The target was a VapC family toxin from a type II toxin-antitoxin system.

Target sequence: MTLLLDTHVALWAITGDATLGVEFLDRLRHDPDVFLSPVSLWEITIKQQAGKLSGPPDLAERVRDMGFRELPVTHDHAITAGRLPPHHRDPFDRMLVAQAITENLTLATRDASIPLYEVDVLKV

Starting minibinder, 75 residues: STLEEDAQRFENFMRNIGFTEDAIELFASAFIPYFGDGGDYTDEEFVDYLMEEKGYDENEAQFLYDMMMAIEFSQ

Folding the sequences together gives this model.
Amino acid sequence: MTLLLDTHVALWAITGDATLGVEFLDRLRHDPDVFLSPVSLWEITIKQQAGKLSGPPDLAERVRDMGFRELPVTHDHAITAGRLPPHHRDPFDRMLVAQAITENLTLATRDASIPLYEVDVLKV
Amino acid sequence: STLEEDAQRFENFMRNIGFTEDAIELFASAFIPYFGDGGDYTDEEFVDYLMEEKGYDENEAQFLYDMMMAIEFSQ
């Protein structure tokens, strides 16, 4: 099972948030098949600039440097995101779902509306 | 800063975090021309622009509009 992290899971991973559980946190440290998307870095940057996310000014860079595999965003990912059914309106989440569908990845998320899409989900 | 400078900063940021050149072009082609000479935009006007001038369907245009609004309100 190859994972793509949603933005909240990535933020919980950098803080070591115990609500993820020790088994999942251990997996994130040791599994070479965990991906992070530039979409999450974009979302973090925007939310910090808007005052909606606290943390060091280089938080997005720190998340990028955690050692997850990078999942570049392509034209096909963006097109797929625009064509998803309107179950969920958040454009960052739609991009992540589109990447997971296109690349056959399992999306690690706590969001209850994401399973409405035809995407494999790992509820964390 | 000028529109050209803002466009270059946007594209460089996207490139730095890991968007491919063709993805950057897709978003830039949708956003930058509409932001020139800042008139007021209604939601309908921008969505109509994307549908009529760029050929997107309504769902695609709405997605691009939502992305633009997320970016604009962070500024």

The site was largely helical, with a nonpolar surface formed by target Pro38, Trp42, Pro91, Phe92 and Met95, an accessible backbone at target Val73, and positive charges at target Arg83 and Arg89. Residues not marked as the target's belong to the binder. All structures and binding effects were computed predictions, not laboratory measurements.

## Mutant 1: F10L, D66A

Phe10 in helix 1 grazed target Trp42, while Asp66 in helix 4 formed a salt bridge with target Arg89 and touched target Pro91. The predicted effect of F10L with D66A was strongly unfavorable. No reliable complex emerged. Losing the charge pair was a plausible cause, but the smaller side chain at position 10 may also have mattered.

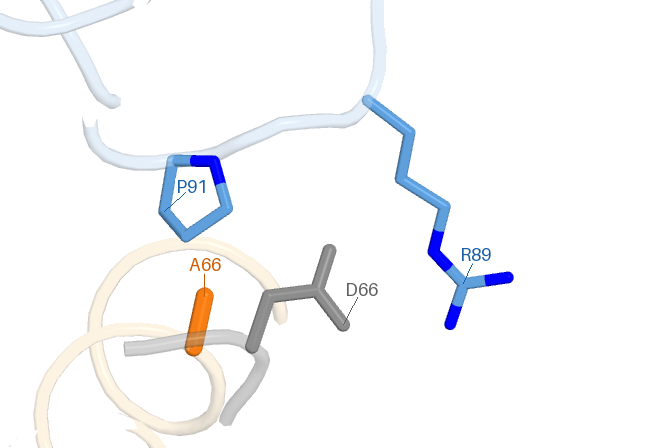
D66A overlaid on the incumbent's pose, with the old side chain gray, the new one orange, and target Arg89 and Pro91 blue. Dashes in these pictures mark polar contacts in a single prediction; some don't hold up in repeat predictions, and the text doesn't count them.

## Mutant 2: M14F, F19L

Met14 in helix 1 and Phe19 in the following loop both lay against target Trp42, with Phe19 also reaching target Pro38 and Val73. These edits were expected to worsen binding greatly. The binder could not be placed with confidence. Adding a ring at one position and removing one at the other may have spoiled the fit around the tryptophan.

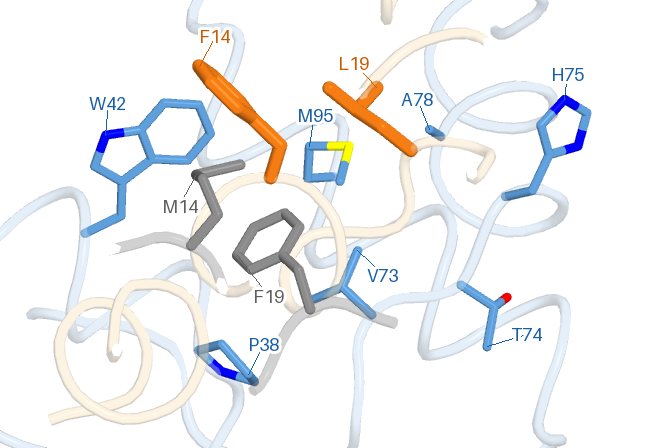
M14F and F19L overlaid on the incumbent's pose, near target Pro38, Trp42 and Val73.

## Mutant 3: Q62G, D66F

In helix 4, Gln62 brushed target Arg89, the salt-bridge partner of Asp66. Relative to the incumbent, the edits made the modelled interaction much weaker. The binding geometry was uncertain. Phenylalanine could not replace the acid's charge, and glycine may have loosened the helix.

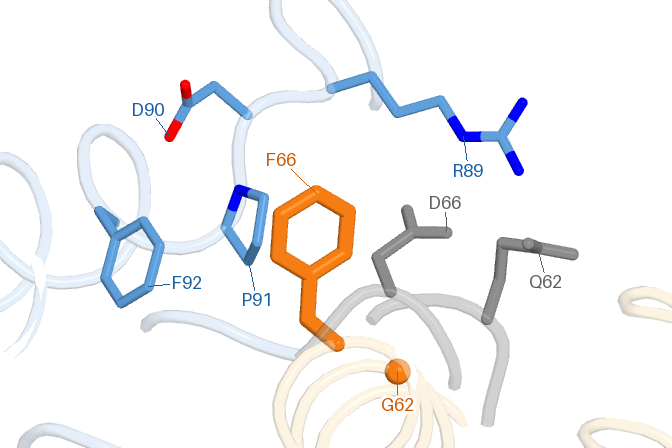
Q62G and D66F overlaid on the incumbent's pose, near target Arg89, Asp90, Pro91 and Phe92.

## Mutant 4: Q62E, F73D

Gln62 and Phe73, both in helix 4, made only glancing contact with target Arg89 and Ala50, respectively. The prediction for this pair was favorable, and the mutant became the incumbent. Asp73 formed a salt bridge with target Lys52, Ser74 gained contact with target Gln49, and Glu62 had no steady partner. Trading a little-used ring for a complementary charge probably helped, though neither edit was tested alone.

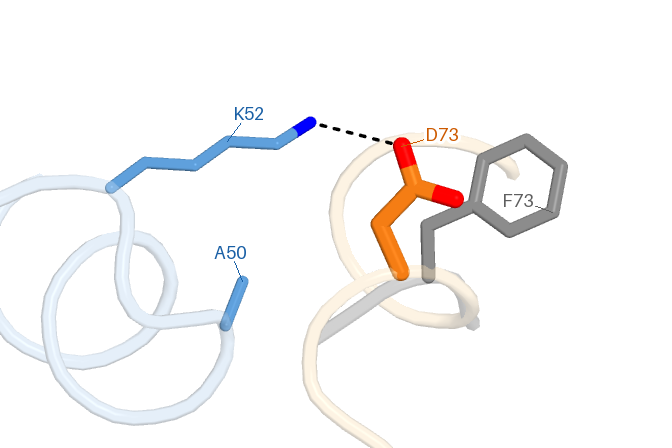
F73D with target Ala50 and Lys52.

## Mutant 5: M67I, D73F

Met67 in helix 4 nestled against target Trp42, Pro91 and Phe92, while Asp73 paired with target Lys52. Together, the edits were predicted to worsen binding sharply. Ile67 missed target Phe92, and Phe73 exchanged the salt bridge for contact with target Ile46 and Ala50. Helix 1 also lost contact with target Thr45 and Pro38. Isoleucine's branch near the backbone may have fitted poorly, compounding the loss of charge.

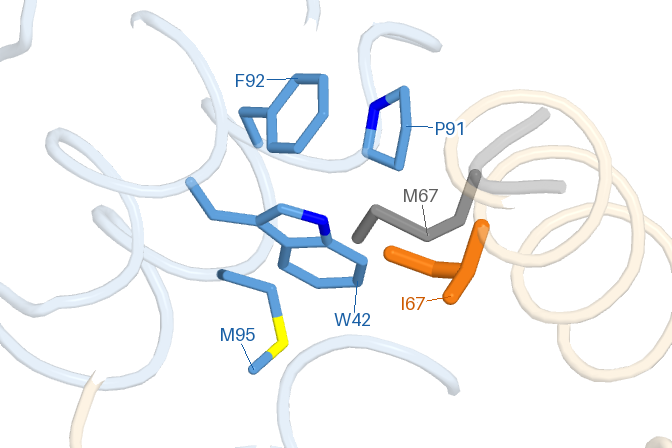
M67I with target Trp42, Pro91, Phe92 and Met95.

## Mutant 6: G18V, M67I

Gly18 in the loop made a backbone hydrogen bond with target Val73, and Met67 occupied the nonpolar patch. Against the incumbent, computed binding was far weaker. No dependable pose remained. Glycine allows backbone angles that valine resists, so loop strain may have added to any misfit of Ile67.

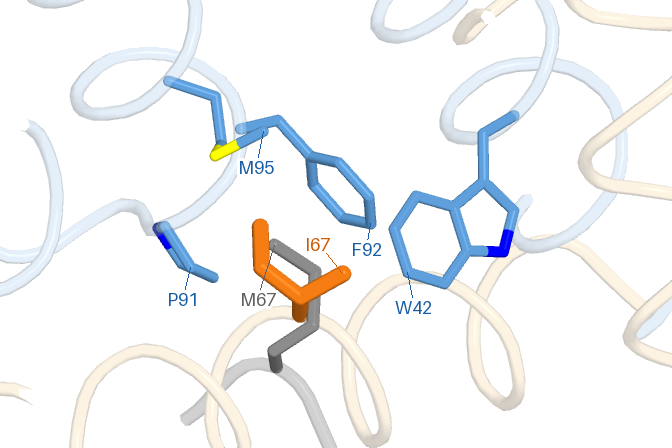
M67I overlaid on the incumbent's pose, near target Trp42, Pro91, Phe92 and Met95.

## Mutant 7: Q8E, I17M

In helix 1, Gln8 had no lasting target contact, whereas Ile17 touched target Pro38, Leu41 and Trp42. The modelled effect was very unfavorable. Glu8 remained unengaged, Met17 and Phe19 both lost target Pro38, and Met14 lost target Trp42. Isoleucine's compact shape may have seated this whole cluster, although a contribution from Q8E could not be excluded.

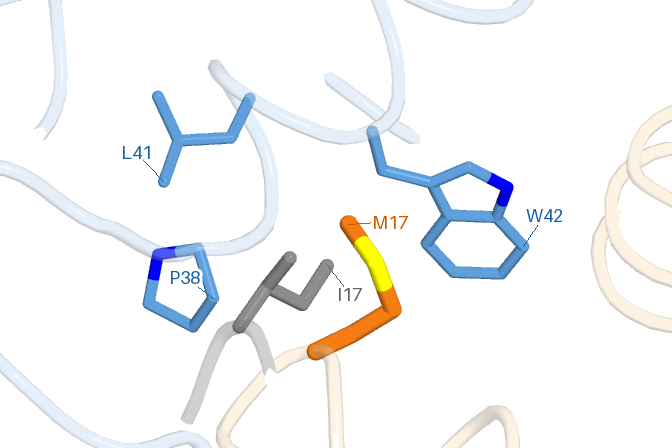
I17M with target Pro38, Leu41 and Trp42.

## Mutant 8: A23S, A70G

Ala23 in helix 2 rested on target Thr74, and Ala70 in helix 4 on target Phe92. This pair was expected to impair binding severely. The complex could not be modelled reliably. Serine may have crowded a close contact, while glycine removed a packing methyl group and possibly destabilized its helix.

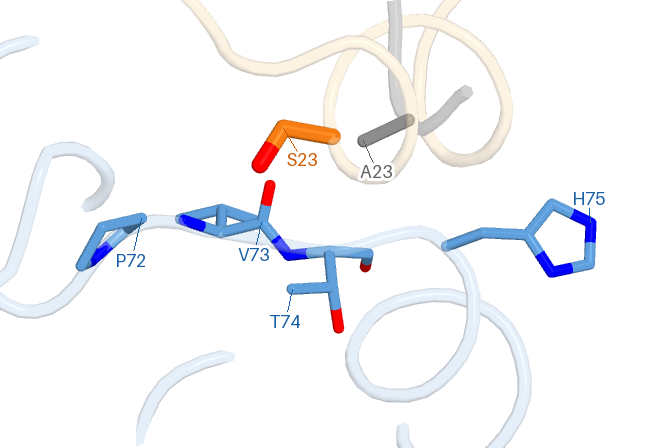
A23S overlaid on the incumbent's pose, near target Val73, Thr74 and His75.

## Mutant 9: M67F

Met67 spanned target Trp42, Pro91 and Phe92. Relative to the incumbent, M67F made the predicted interaction much weaker. Phe67 gained target Met95 but lost target Phe92, and Phe13, Met14 and Phe19 each shed packing. The rigid ring probably displaced its neighbors, a cost that a new hydrogen bond from Ser74 to target Trp42 did not offset.

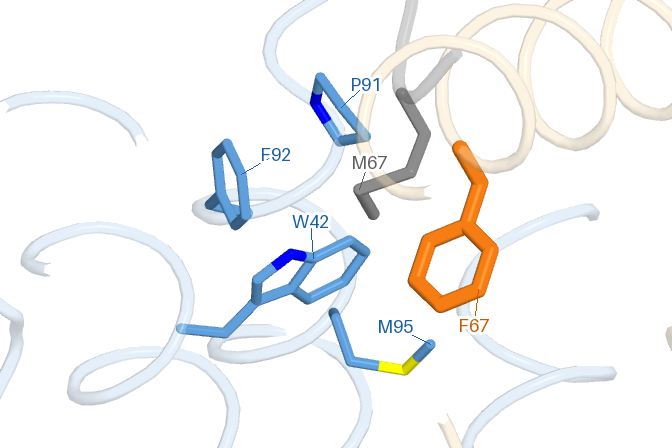
M67F with target Trp42, Pro91, Phe92 and Met95.

## Mutant 10: M14Y, D22N

Met14 leaned on target Trp42, and Asp22 in helix 2 on target His75. The computed result was strongly unfavorable. No trustworthy arrangement was found. As with M14F, a ring may have been too bulky at position 14, but each of those edits came with another that could have been responsible.

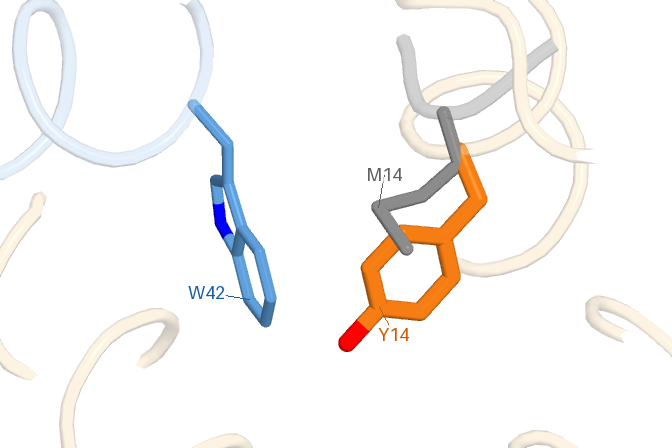
M14Y with target Trp42.

## Mutant 11: I32L

Ile32 in helix 2 made no consistent contact with the target. I32L was predicted to improve binding and was carried forward. Leu32 also stayed off the interface, while Ser74 gained a hydrogen bond to target Gln49. Local contacts did not explain the gain, though leucine's greater preference for helices may have steadied the fold.

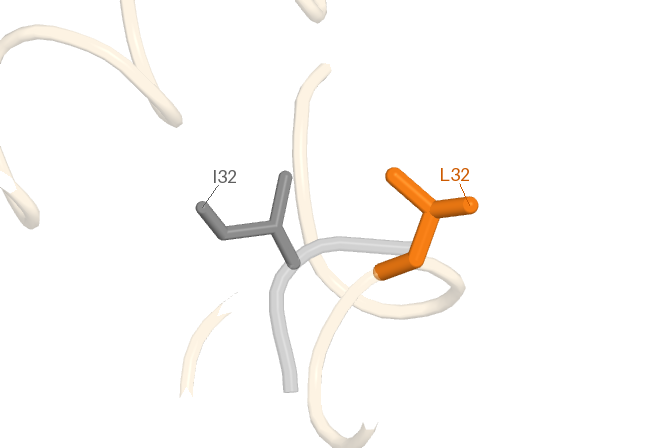
I32L, with no target residue close enough to be drawn.

## Mutant 12: A23V

Ala23 set its methyl group against target Thr74. Compared with the new incumbent, A23V left modelled binding far weaker. The binder had no well-defined placement. This lone edit suggested that helix 2 approached the target too closely for a larger side chain, consistent with the mutant containing A23S.

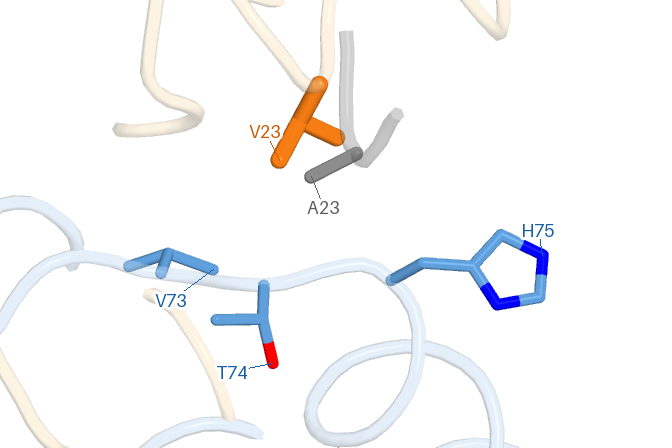
A23V overlaid on the incumbent's pose, near target Val73, Thr74 and His75.

## Mutant 13: G18M, M67F

Gly18 bonded to the backbone of target Val73, and Met67 met target Trp42, Pro91 and Phe92. The prediction was heavily unfavorable. The pose was too uncertain to interpret. M67F had already fared badly alone, so any further cost of replacing the loop glycine remained unresolved.

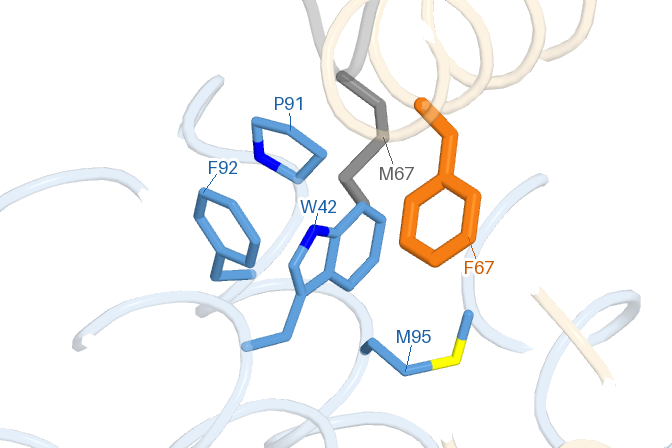
M67F beside target Trp42, Pro91, Phe92 and Met95.

## Mutant 14: N16D, D22Y

Asn16 in helix 1 skimmed target Arg64, and Asp22 touched target His75. These edits were expected to worsen binding greatly. No credible complex resulted. An acid near arginine seemed chemically reasonable, making the bulk or lost charge at position 22 the likelier, though unproven, cause.

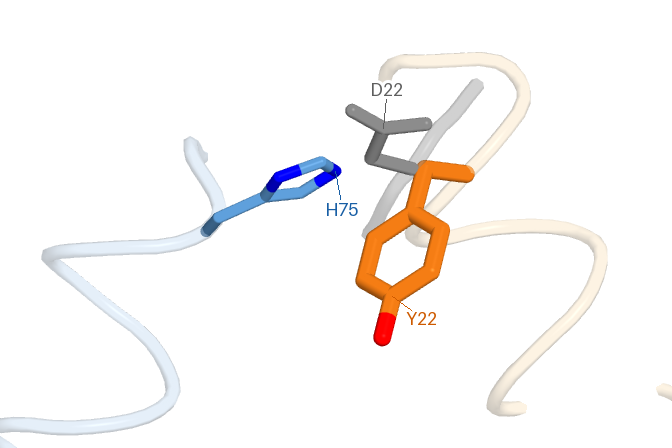
D22Y with target His75.

## Mutant 15: P33A, D43E

Neither Pro33 in helix 2 nor Asp43 in helix 3 had a steady target partner. Relative to the incumbent, the edits made the predicted interaction stronger, and both were kept. Glu43 formed a salt bridge with target Arg89, plausibly through its longer reach. Ala33 remained off the interface but may have regularized its helix, so credit could not be divided. The bridge from Asp73 to target Lys52 disappeared, suggesting it was dispensable.

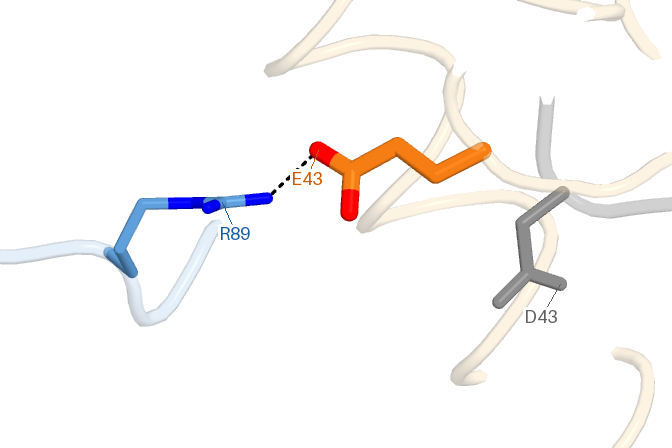
D43E with target Arg89.

## Mutant 16: M67L

Met67 still lay against target Trp42, Pro91 and Phe92. M67L had essentially no predicted effect, and the incumbent stayed. Leu67 kept those partners, although Leu26 lost target Ala78 and Phe27 lost target Trp42. Unlike isoleucine or phenylalanine, leucine preserved contact with target Phe92, which may explain why it was tolerated.

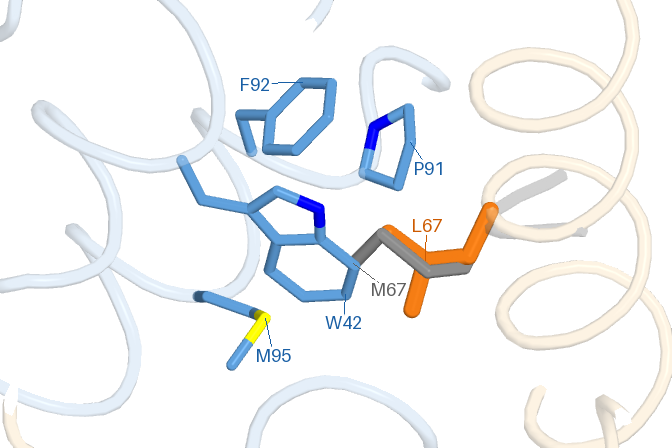
M67L with target Trp42, Pro91, Phe92 and Met95.

## The resulting design

The best design carried I32L, P33A, D43E, Q62E and F73D. It ranked far above the start in predicted binding, with a confidently modelled interface.

Final sequence: STLEEDAQRFENFMRNIGFTEDAIELFASAFLAYFGDGGDYTEEEFVDYLMEEKGYDENEAEFLYDMMMAIEDSQ

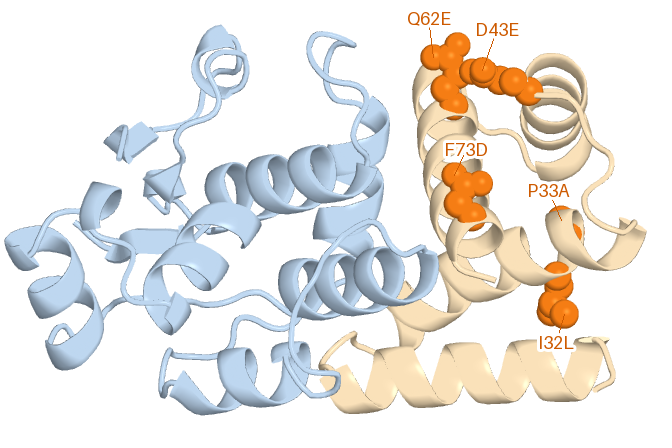
The final complex, with the target pale blue, the binder pale orange, and side chains that differ from the start as orange spheres.

The predictions favored a close nonpolar fit around target Trp42, supplied by Phe10, Phe13, Met14, Ile17, Phe19, Phe27, Met67 and Ile71. Position 67 suited methionine or leucine, which also reached target Phe92. Gly18 and Thr20 bonded to the backbone of target Val73, and small alanines fitted at 23 and 70. Acids at 43 and 66 complemented target Arg89. Leu26, Glu60 and Phe63 also lined the interface but were never varied. Away from it, the favored design had helix-friendly residues at 32 and 33.

The clearest things to avoid, by prediction, were valine at 23 and phenylalanine at 67. Paired edits argued less directly against rings at 14, isoleucine at 67, leucine at 10 or 19, glycine within helix 4, and replacing Ile17, Gly18, Asp22 or Asp66.